# Designing a minibinder for a CoA-binding protein from Acidobacteriota

Target sequence: MFGPVSDGMRLFHSKSSVAVVGYSENPDRVVGKITSFLIEEGNRVTGINPKHNGAPEAKIPVKQKLADLEEAVDIIQVFRNSTALPDLAKEILSLPWRPKMVWCQQGVFHFQFQELLEREGIPVVMDACPYALRSYL

Starting binder sequence: QSPLIRGMDRYYRIIRRLRRENPNGSPLELLELLLKEIDEDEDAGSEEQKYLRIYASRQLERQRRQEERERQ

Folding the sequences together gives this model.
Amino acid sequence: MFGPVSDGMRLFHSKSSVAVVGYSENPDRVVGKITSFLIEEGNRVTGINPKHNGAPEAKIPVKQKLADLEEAVDIIQVFRNSTALPDLAKEILSLPWRPKMVWCQQGVFHFQFQELLEREGIPVVMDACPYALRSYL
Amino acid sequence: QSPLIRGMDRYYRIIRRLRRENPNGSPLELLELLLKEIDEDEDAGSEEQKYLRIYASRQLERQRRQEERERQ
Repeated sequence: MFGPVSDGMRLFHSKSSVAVVGYSENPDRVVGKITSFLIEEGNRVTGINPKHNGAPEAKIPVKQKLADLEEAVDIIQVFRNSTALPDLAKEILSLPWRPKMVWCQQGVFHFQFQELLEREGIPVVMDACPYALRSYL
Repeated sequence: QSPLIRGMDRYYRIIRRLRRENPNGSPLELLELLLKEIDEDEDAGSEEQKYLRIYASRQLERQRRQEERERQ
């Protein structure tokens, strides 16, 4: 259900590479706050946004899709509506590489998504906020 | 490590086992089995069990709401 939360928090504190799926420059979206937190913790963060046009105004590197990443990332952080998770699982499993973990933000939850990815050897955390959990370590 | 984090990790281990034991189980069935296992545990007073119960109950309610929306 939640997933291996302690392992995920250790990864975020280990200078990991992170791909943020559902990245947005919209200041009303919480993804910006969480992305800033991950960067402040020393992680290398790339945004994934299919509407990105390559303009330099982006605060971090941005790619249109996970397959456009030049190398594997340690963590895929997800800020998509839960209804998008079945298709995201297919996308992740089509990559020539596997992350160490997928982390779905608080409010992002799909029971079968976790089951499918774990069956393929990919641990999944769901419905959790790494910023909120930082005070419980 | 805090009881909150330990509870989240324990919840995960139980769900993984329940999935293996019930490969055709629906999400609601597995969450109900989780709650039943937590409720049948005589160690109901531990901080870890308290956190497991809270998380499991919340997820069951969210799953019910999700399935209700899908029927509409």

All structures and binding outcomes here come from computer prediction, and none has been measured experimentally.

## Trial 1: I5Y/M8I/I15L/Y55W

In the starting binder, our first reference, helix 1 places I5 against target S6 and Y136, M8 against target V5 and L133, and I15 against target F111. Y55 in helix 3 grazes target F2. How does I5Y/M8I/I15L/Y55W fare?

Result: The variant is predicted to bind more weakly and is dropped. Y5 reaches target L133, while I8, L15 and W55 all touch target F2. Shorter, branched I8 leaves the patch that methionine covered, a possible cost.

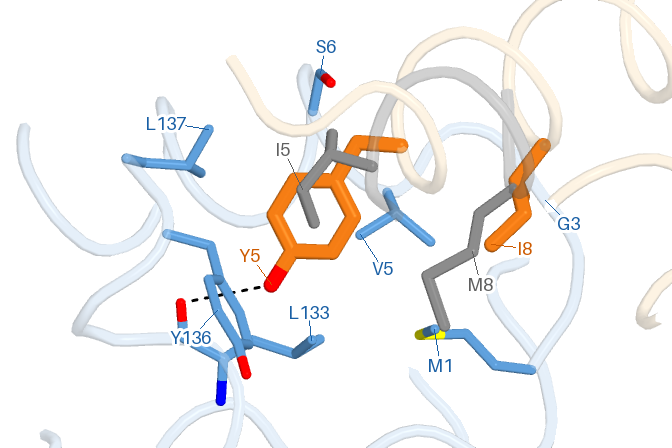
I5Y and M8I near target M1, V5, S6, L133 and Y136, with old side chains gray, new ones orange and target residues blue. In every panel, a dashed line is a polar contact in that particular model; some don't hold up in repeat predictions, and the text doesn't count them.

## Trial 2: K50R/Q59L

In helix 3, K50 has no steady target contact, and Q59 only brushes target F2, F109 and D127. What does K50R/Q59L do?

Result: Predicted binding is about the same, so the reference stays. L59 packs against target F109, apparently a fair exchange for a loosely engaged glutamine.

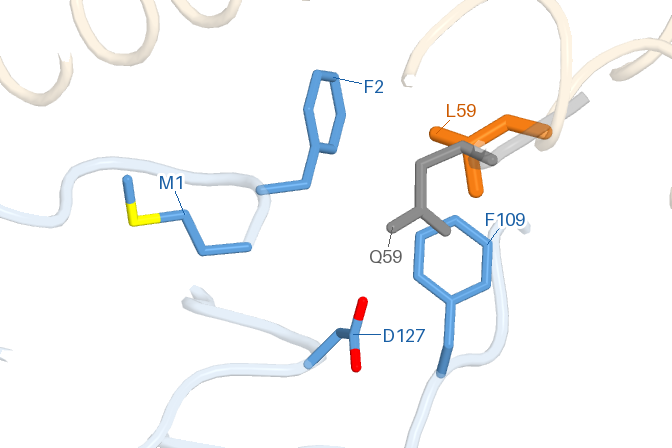
Q59L near target M1, F2, F109 and D127.

## Trial 3: E37L/L60A/R62Y/E67D

R62 in helix 3 lies against target F109 and forms a salt bridge with target D127. The other three positions make no lasting contact. What follows from E37L/L60A/R62Y/E67D?

Result: This design is predicted to bind more tightly and becomes the reference. Y62 packs against target G107, F109 and D127 and hydrogen-bonds to the aspartate. A ring with a hydroxyl plausibly suits this partly polar loop surface, though its contribution is not isolated.

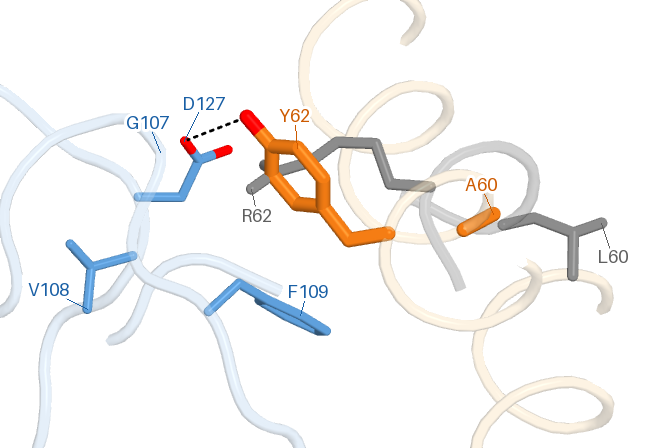
R62Y and L60A with target G107, F109 and D127.

## Trial 4: L18I/L52A

L18 in helix 1 has no steady contact, and L52 in helix 3 skims target F2. Does L18I/L52A matter?

Result: Weaker binding is predicted, and the reference stands. A52 packs against target F2, and neighboring contacts rearrange without clearly explaining the loss.

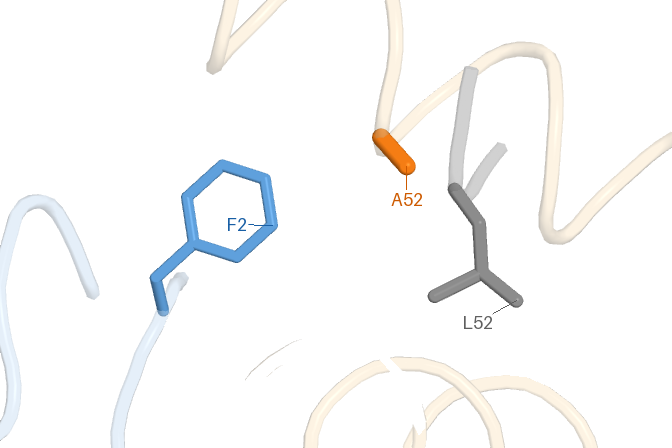
L52A beside target F2.

## Trial 5: L37E/Q59H/E61G/Y62K

Q59 now touches target M1 and F109 and hydrogen-bonds to the M1 backbone, while Y62 covers target G107, F109 and D127. L37 and E61 have no steady partners. How does L37E/Q59H/E61G/Y62K compare?

Result: It is predicted to bind more weakly and is set aside. H59 adds a hydrogen bond to target D127, but K62 keeps only target F109. Losing the tyrosine's broad coverage may be responsible.

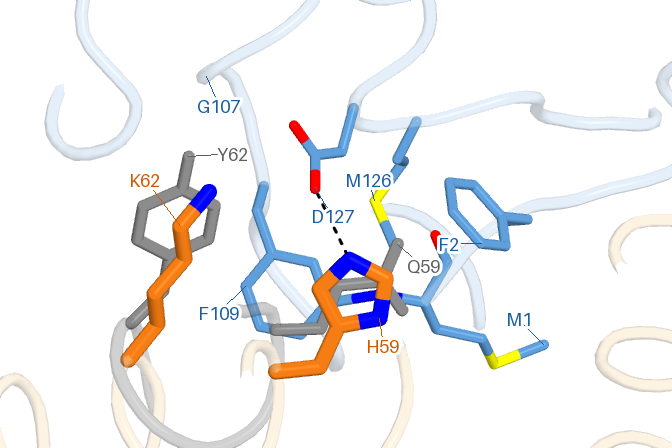
Q59H and Y62K near target M1, F2, G107, F109 and D127.

## Trial 6: Y12G/L34Y/Q66N

Y12 in helix 1 rests on target G3, P4 and E118, hydrogen-bonding to the last. L34 in helix 2 touches target M1, and Q66 grazes target H110. What happens with Y12G/L34Y/Q66N?

Result: The variant is predicted to bind far more weakly and is discarded. No reliable placement emerges. Glycine removes a large contact surface and tends to destabilize helices, making Y12G a likely suspect, though Y34 could also crowd the interface.

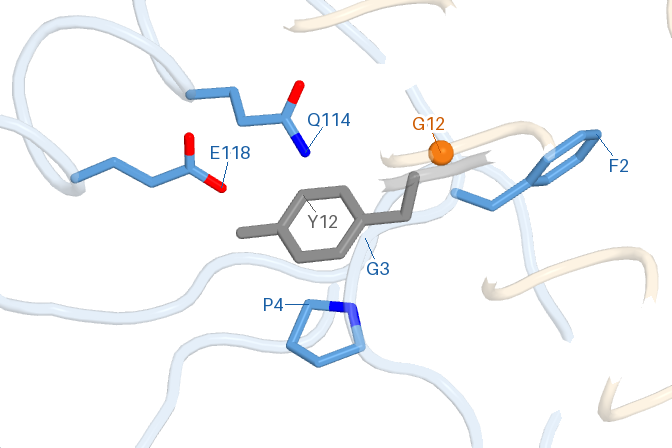
Y12G near target G3, P4 and E118.

## Trial 7: R16Y/L31I/I54A/Q59L

R16 brushes target E118, L31 in helix 2 meets target F109 and F111, and I54 has no steady contact. Q59 hydrogen-bonds to the backbone of target M1. What is the effect of R16Y/L31I/I54A/Q59L?

Result: The model predicts weaker binding, leaving the reference unchanged. Y16 packs against target E118, and I31 trades target F111 for M1. Leucine's side chain cannot make Q59's hydrogen bond, and binder R58 loses its bond to the target D127 backbone; either loss may contribute.

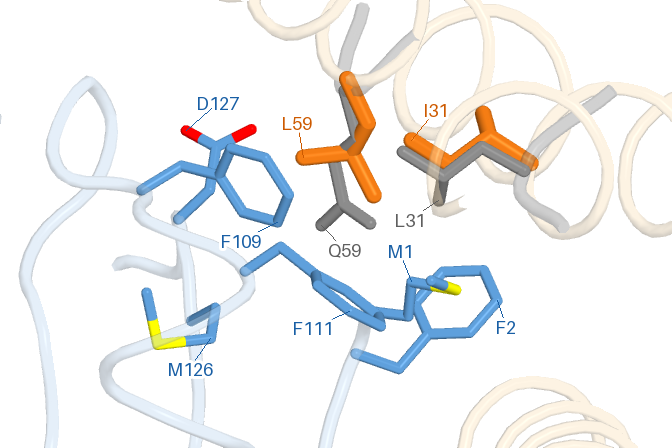
Q59L and L31I near target M1, F109, F111 and D127.

## Trial 8: L31I/E61G

L31 sits against target F109 and F111, while E61 in helix 3 has no steady partner. Both substitutions have appeared separately, so how does L31I/E61G do?

Result: The pair is predicted to bind more tightly and is carried forward. I31 keeps both phenylalanines, and binder R19 gains packing against target Q114. These small differences leave the cause unclear, but evidently a substitution from a losing combination can still belong in a winning one.

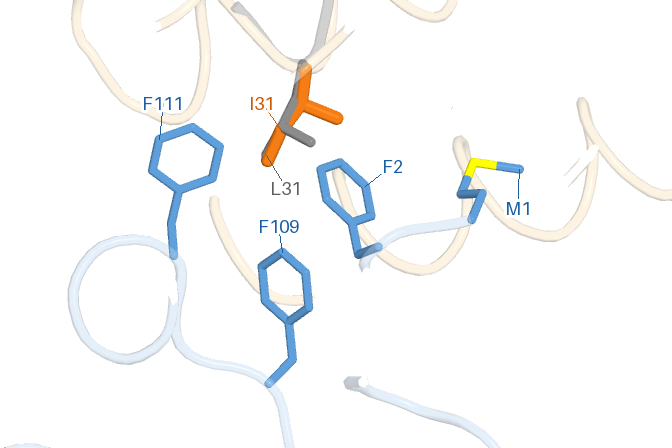
L31I beside target F109 and F111.

## Trial 9: L4I/Q59L

L4 in helix 1 touches target Y136. In this reference, Q59 packs against target M1, F109 and D127 and hydrogen-bonds to D127. What comes of L4I/Q59L?

Result: Predicted binding is much weaker, and the pair is rejected. I4 keeps its contact, but L59 loses target D127. Further away, binder I15 loses its packing and R19 its backbone hydrogen bond at target F111, suggesting a disturbance across the interface.

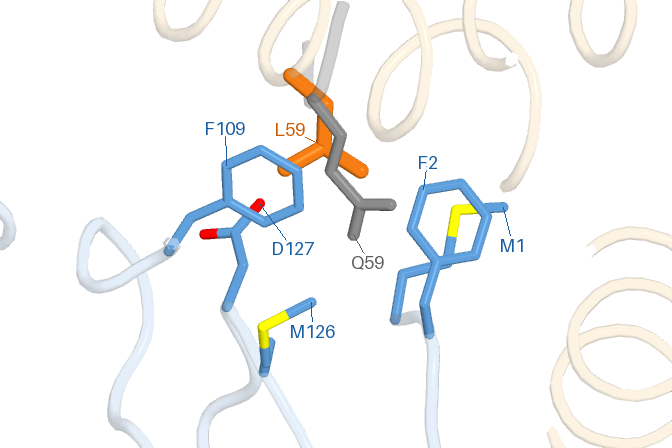
Q59L near target M1, F2, F109 and D127.

## Trial 10: S2G/L4I/Q59L

S2, in the binder's opening loop, packs against target Y136 and hydrogen-bonds to its backbone. With L4 and Q59 placed as before, how does S2G/L4I/Q59L behave?

Result: It too is predicted to bind much more weakly and is dropped. G2 keeps only a backbone-to-backbone bond. L59 touches target D127 without hydrogen-bonding, and the same two contacts with target F111 disappear, hinting at a shared cause.

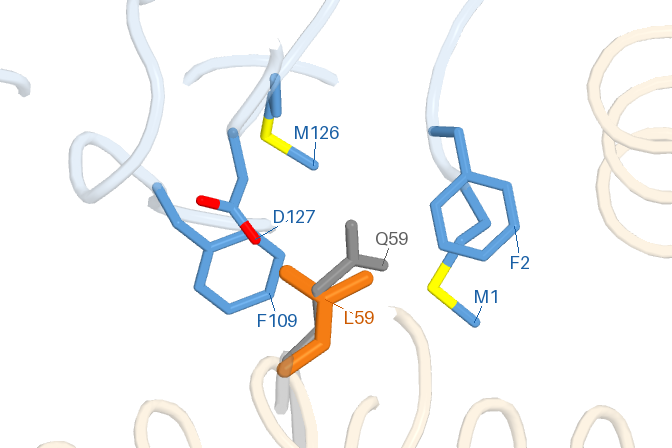
Q59L with target F2, F109 and D127.

## Trial 11: K50R/Q59L

K50 still has no steady contact, while Q59 bonds to target D127. What does K50R/Q59L, the pair from trial 2, do on this reference?

Result: This time it is predicted to bind far more weakly, so the reference holds. R50 makes no steady contact, L59 lacks the hydrogen bond, and binder I15 and R19 again loosen at target F111. Q59L, common to these three trials, is the likely cause: glutamine seems to matter once it has a polar partner.

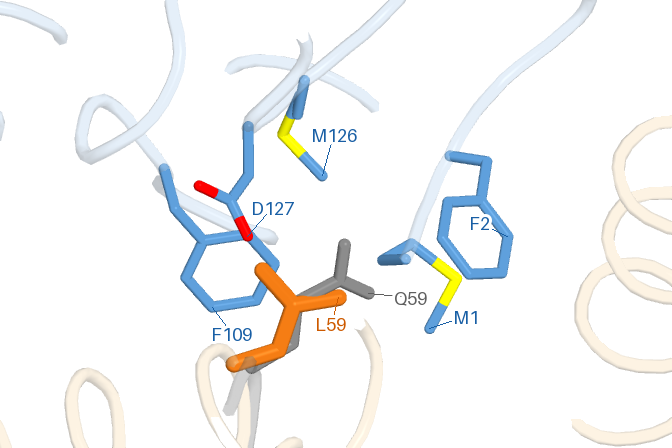
Q59L beside target F109 and D127.

## Trial 12: Q1N/R19W/I38V/Q63R

R19 in helix 1 packs against target F111, Q114 and E115, hydrogen-bonds to Q114 and the F111 backbone, and forms a salt bridge with target E118. Q1 touches target S6, Q63 skims target F109 and F111, and I38 has no steady contact. Where does Q1N/R19W/I38V/Q63R lead?

Result: Far weaker binding is predicted, with no dependable pose, and the variant is discarded. Rigid, neutral tryptophan probably cannot replace arginine's polar network, although the other substitutions may contribute.

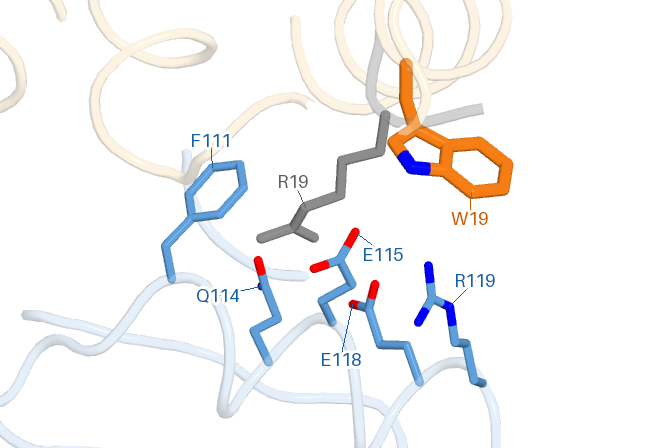
R19W, laid onto the reference's pose, near target F111, Q114, E115 and E118.

## Trial 13: Y11K/I31L/L52I

I31 contacts target F109 and F111, while Y11 and L52 have no steady partners. How does Y11K/I31L/L52I turn out?

Result: The design is predicted to bind more weakly and is not kept. The binder shifts, L31 retains only target F111, and Y12 loses its hydrogen bond to target E118. Residues 11 and 52 might affect the pose through the binder's own packing.

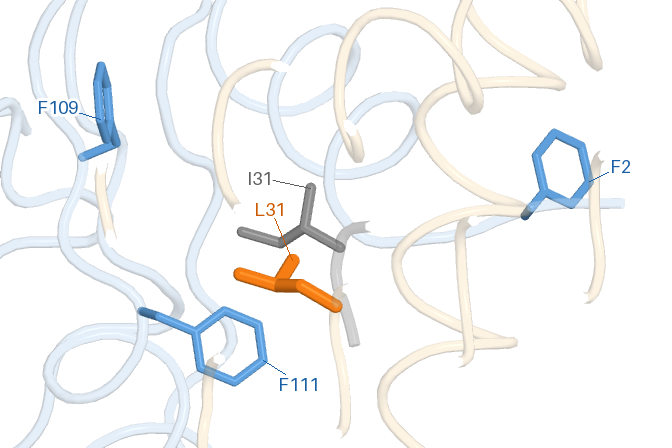
I31L near target F2, F109 and F111.

## Trial 14: R10I/E47A/Q49M

R10 in helix 1 and E47 and Q49 in helix 3 all lack steady target contacts. What does making them nonpolar with R10I/E47A/Q49M do?

Result: Tighter binding is predicted, making this the new reference. The new residues also stay clear of the target, so the effect is presumably indirect. Binder L4 gains target L133 and D9 gains a hydrogen bond to the target G3 backbone, while S2 loses its hydrogen bonds to target Y136.

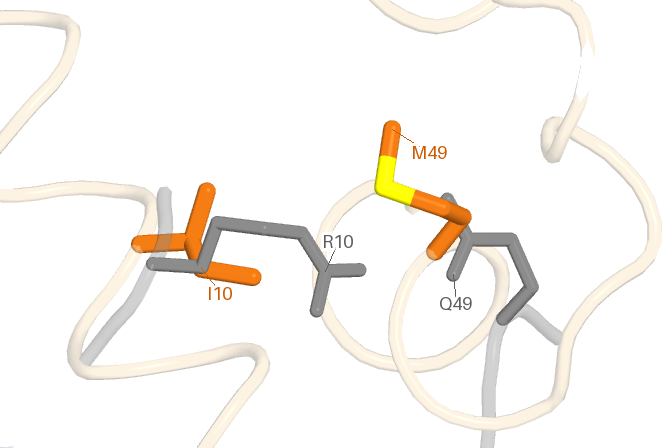
R10I and Q49M, with no target residue close enough to be drawn.

## Trial 15: Y12W/Q59L/R69L

Y12 now packs against target P4, V5, Q114 and V125 and hydrogen-bonds to the target M126 backbone. Q59 bonds to target D127, and R69 grazes target T83. What does Y12W/Q59L/R69L bring?

Result: This variant is predicted to bind much more weakly and is rejected. The pose moves, W12 reaches target E118 and P123, and L59 meets target F2 and F111. Neither keeps its predecessor's hydrogen bond, and binder L4 and M8 leave target L133. The larger ring may fit poorly, but Q59L is already suspect.

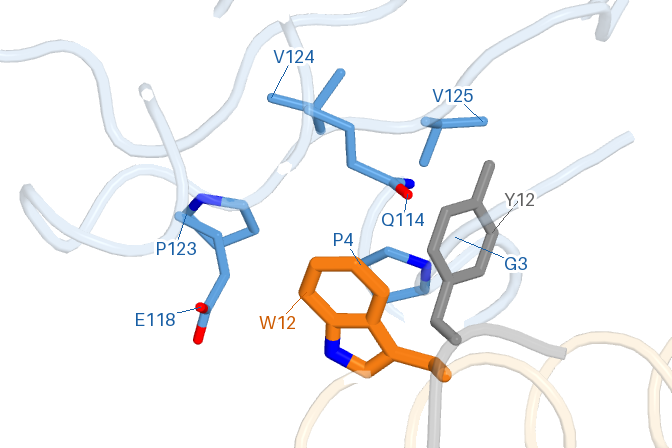
Y12W near target G3, P4, Q114, E118 and P123.

## Trial 16: R16T/R58M/Q59R

R16 forms a salt bridge with target E118. R58 forms one with target D127, which Q59 also hydrogen-bonds. How does R16T/R58M/Q59R perform?

Result: Predicted binding is far weaker, and the reference remains. The binder shifts, T16 and M58 make no steady contacts, and R59 touches only target M1. Losing three polar links to acidic residues probably explains this, and the new arginine restores none of them.

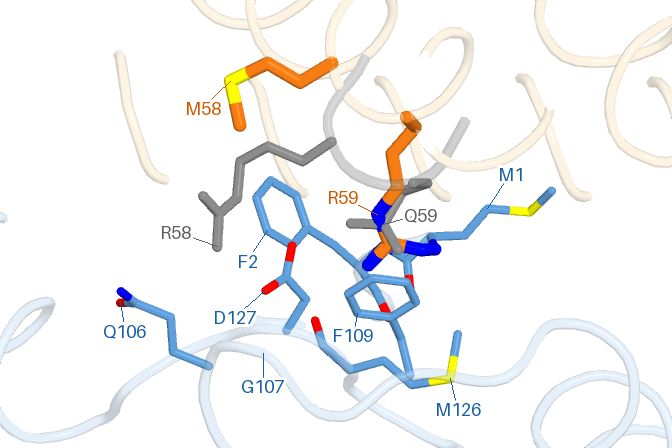
Q59R and R58M near target M1, F109 and D127.

## The final design

The best design, from trial 14, carries R10I/L31I/E37L/E47A/Q49M/L60A/E61G/Y62 in place of R62, along with E67D. It is predicted to bind much more tightly than the start, with a confidently modelled interface.

Final binder sequence: QSPLIRGMDIYYRIIRRLRRENPNGSPLELIELLLKLIDEDEDAGSAEMKYLRIYASRQAGYQRRQDERERQ

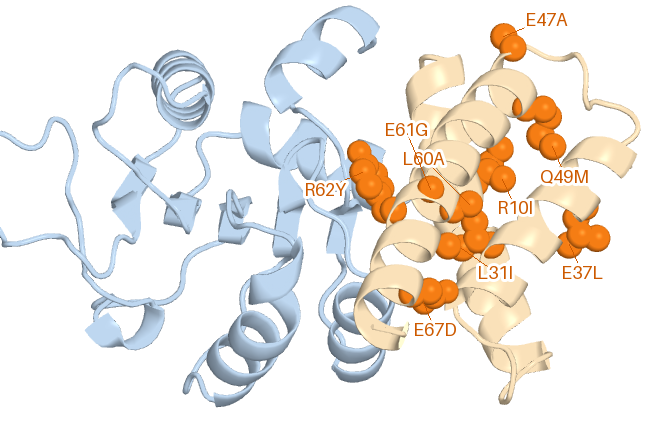
The final complex, with the target pale blue, the binder pale orange and side chains that differ from the start as orange spheres.

## What this target wants from a binder

The predictions favor nonpolar side chains on two patches. Binder L4, I5 and M8 cover the one formed by target V5, L133 and Y136, while binder I15, P27, L30 and I31 surround target F111.

They also favor specific polar partners. Binder D9 hydrogen-bonds to target G3, V5 and S6, and Y12 combines ring packing with a bond to the target M126 backbone. Arginines at binder positions 16 and 19 pair with target E118. Target D127 takes a salt bridge from binder R58 and hydrogen bonds from Q59 and Y62, both of which also pack against target F109.

Although no substitution was tested alone, the predictions argue against leucine at 59 once glutamine is hydrogen-bonded there, glycine or tryptophan at 12, lysine at 62, and removing the interface arginines.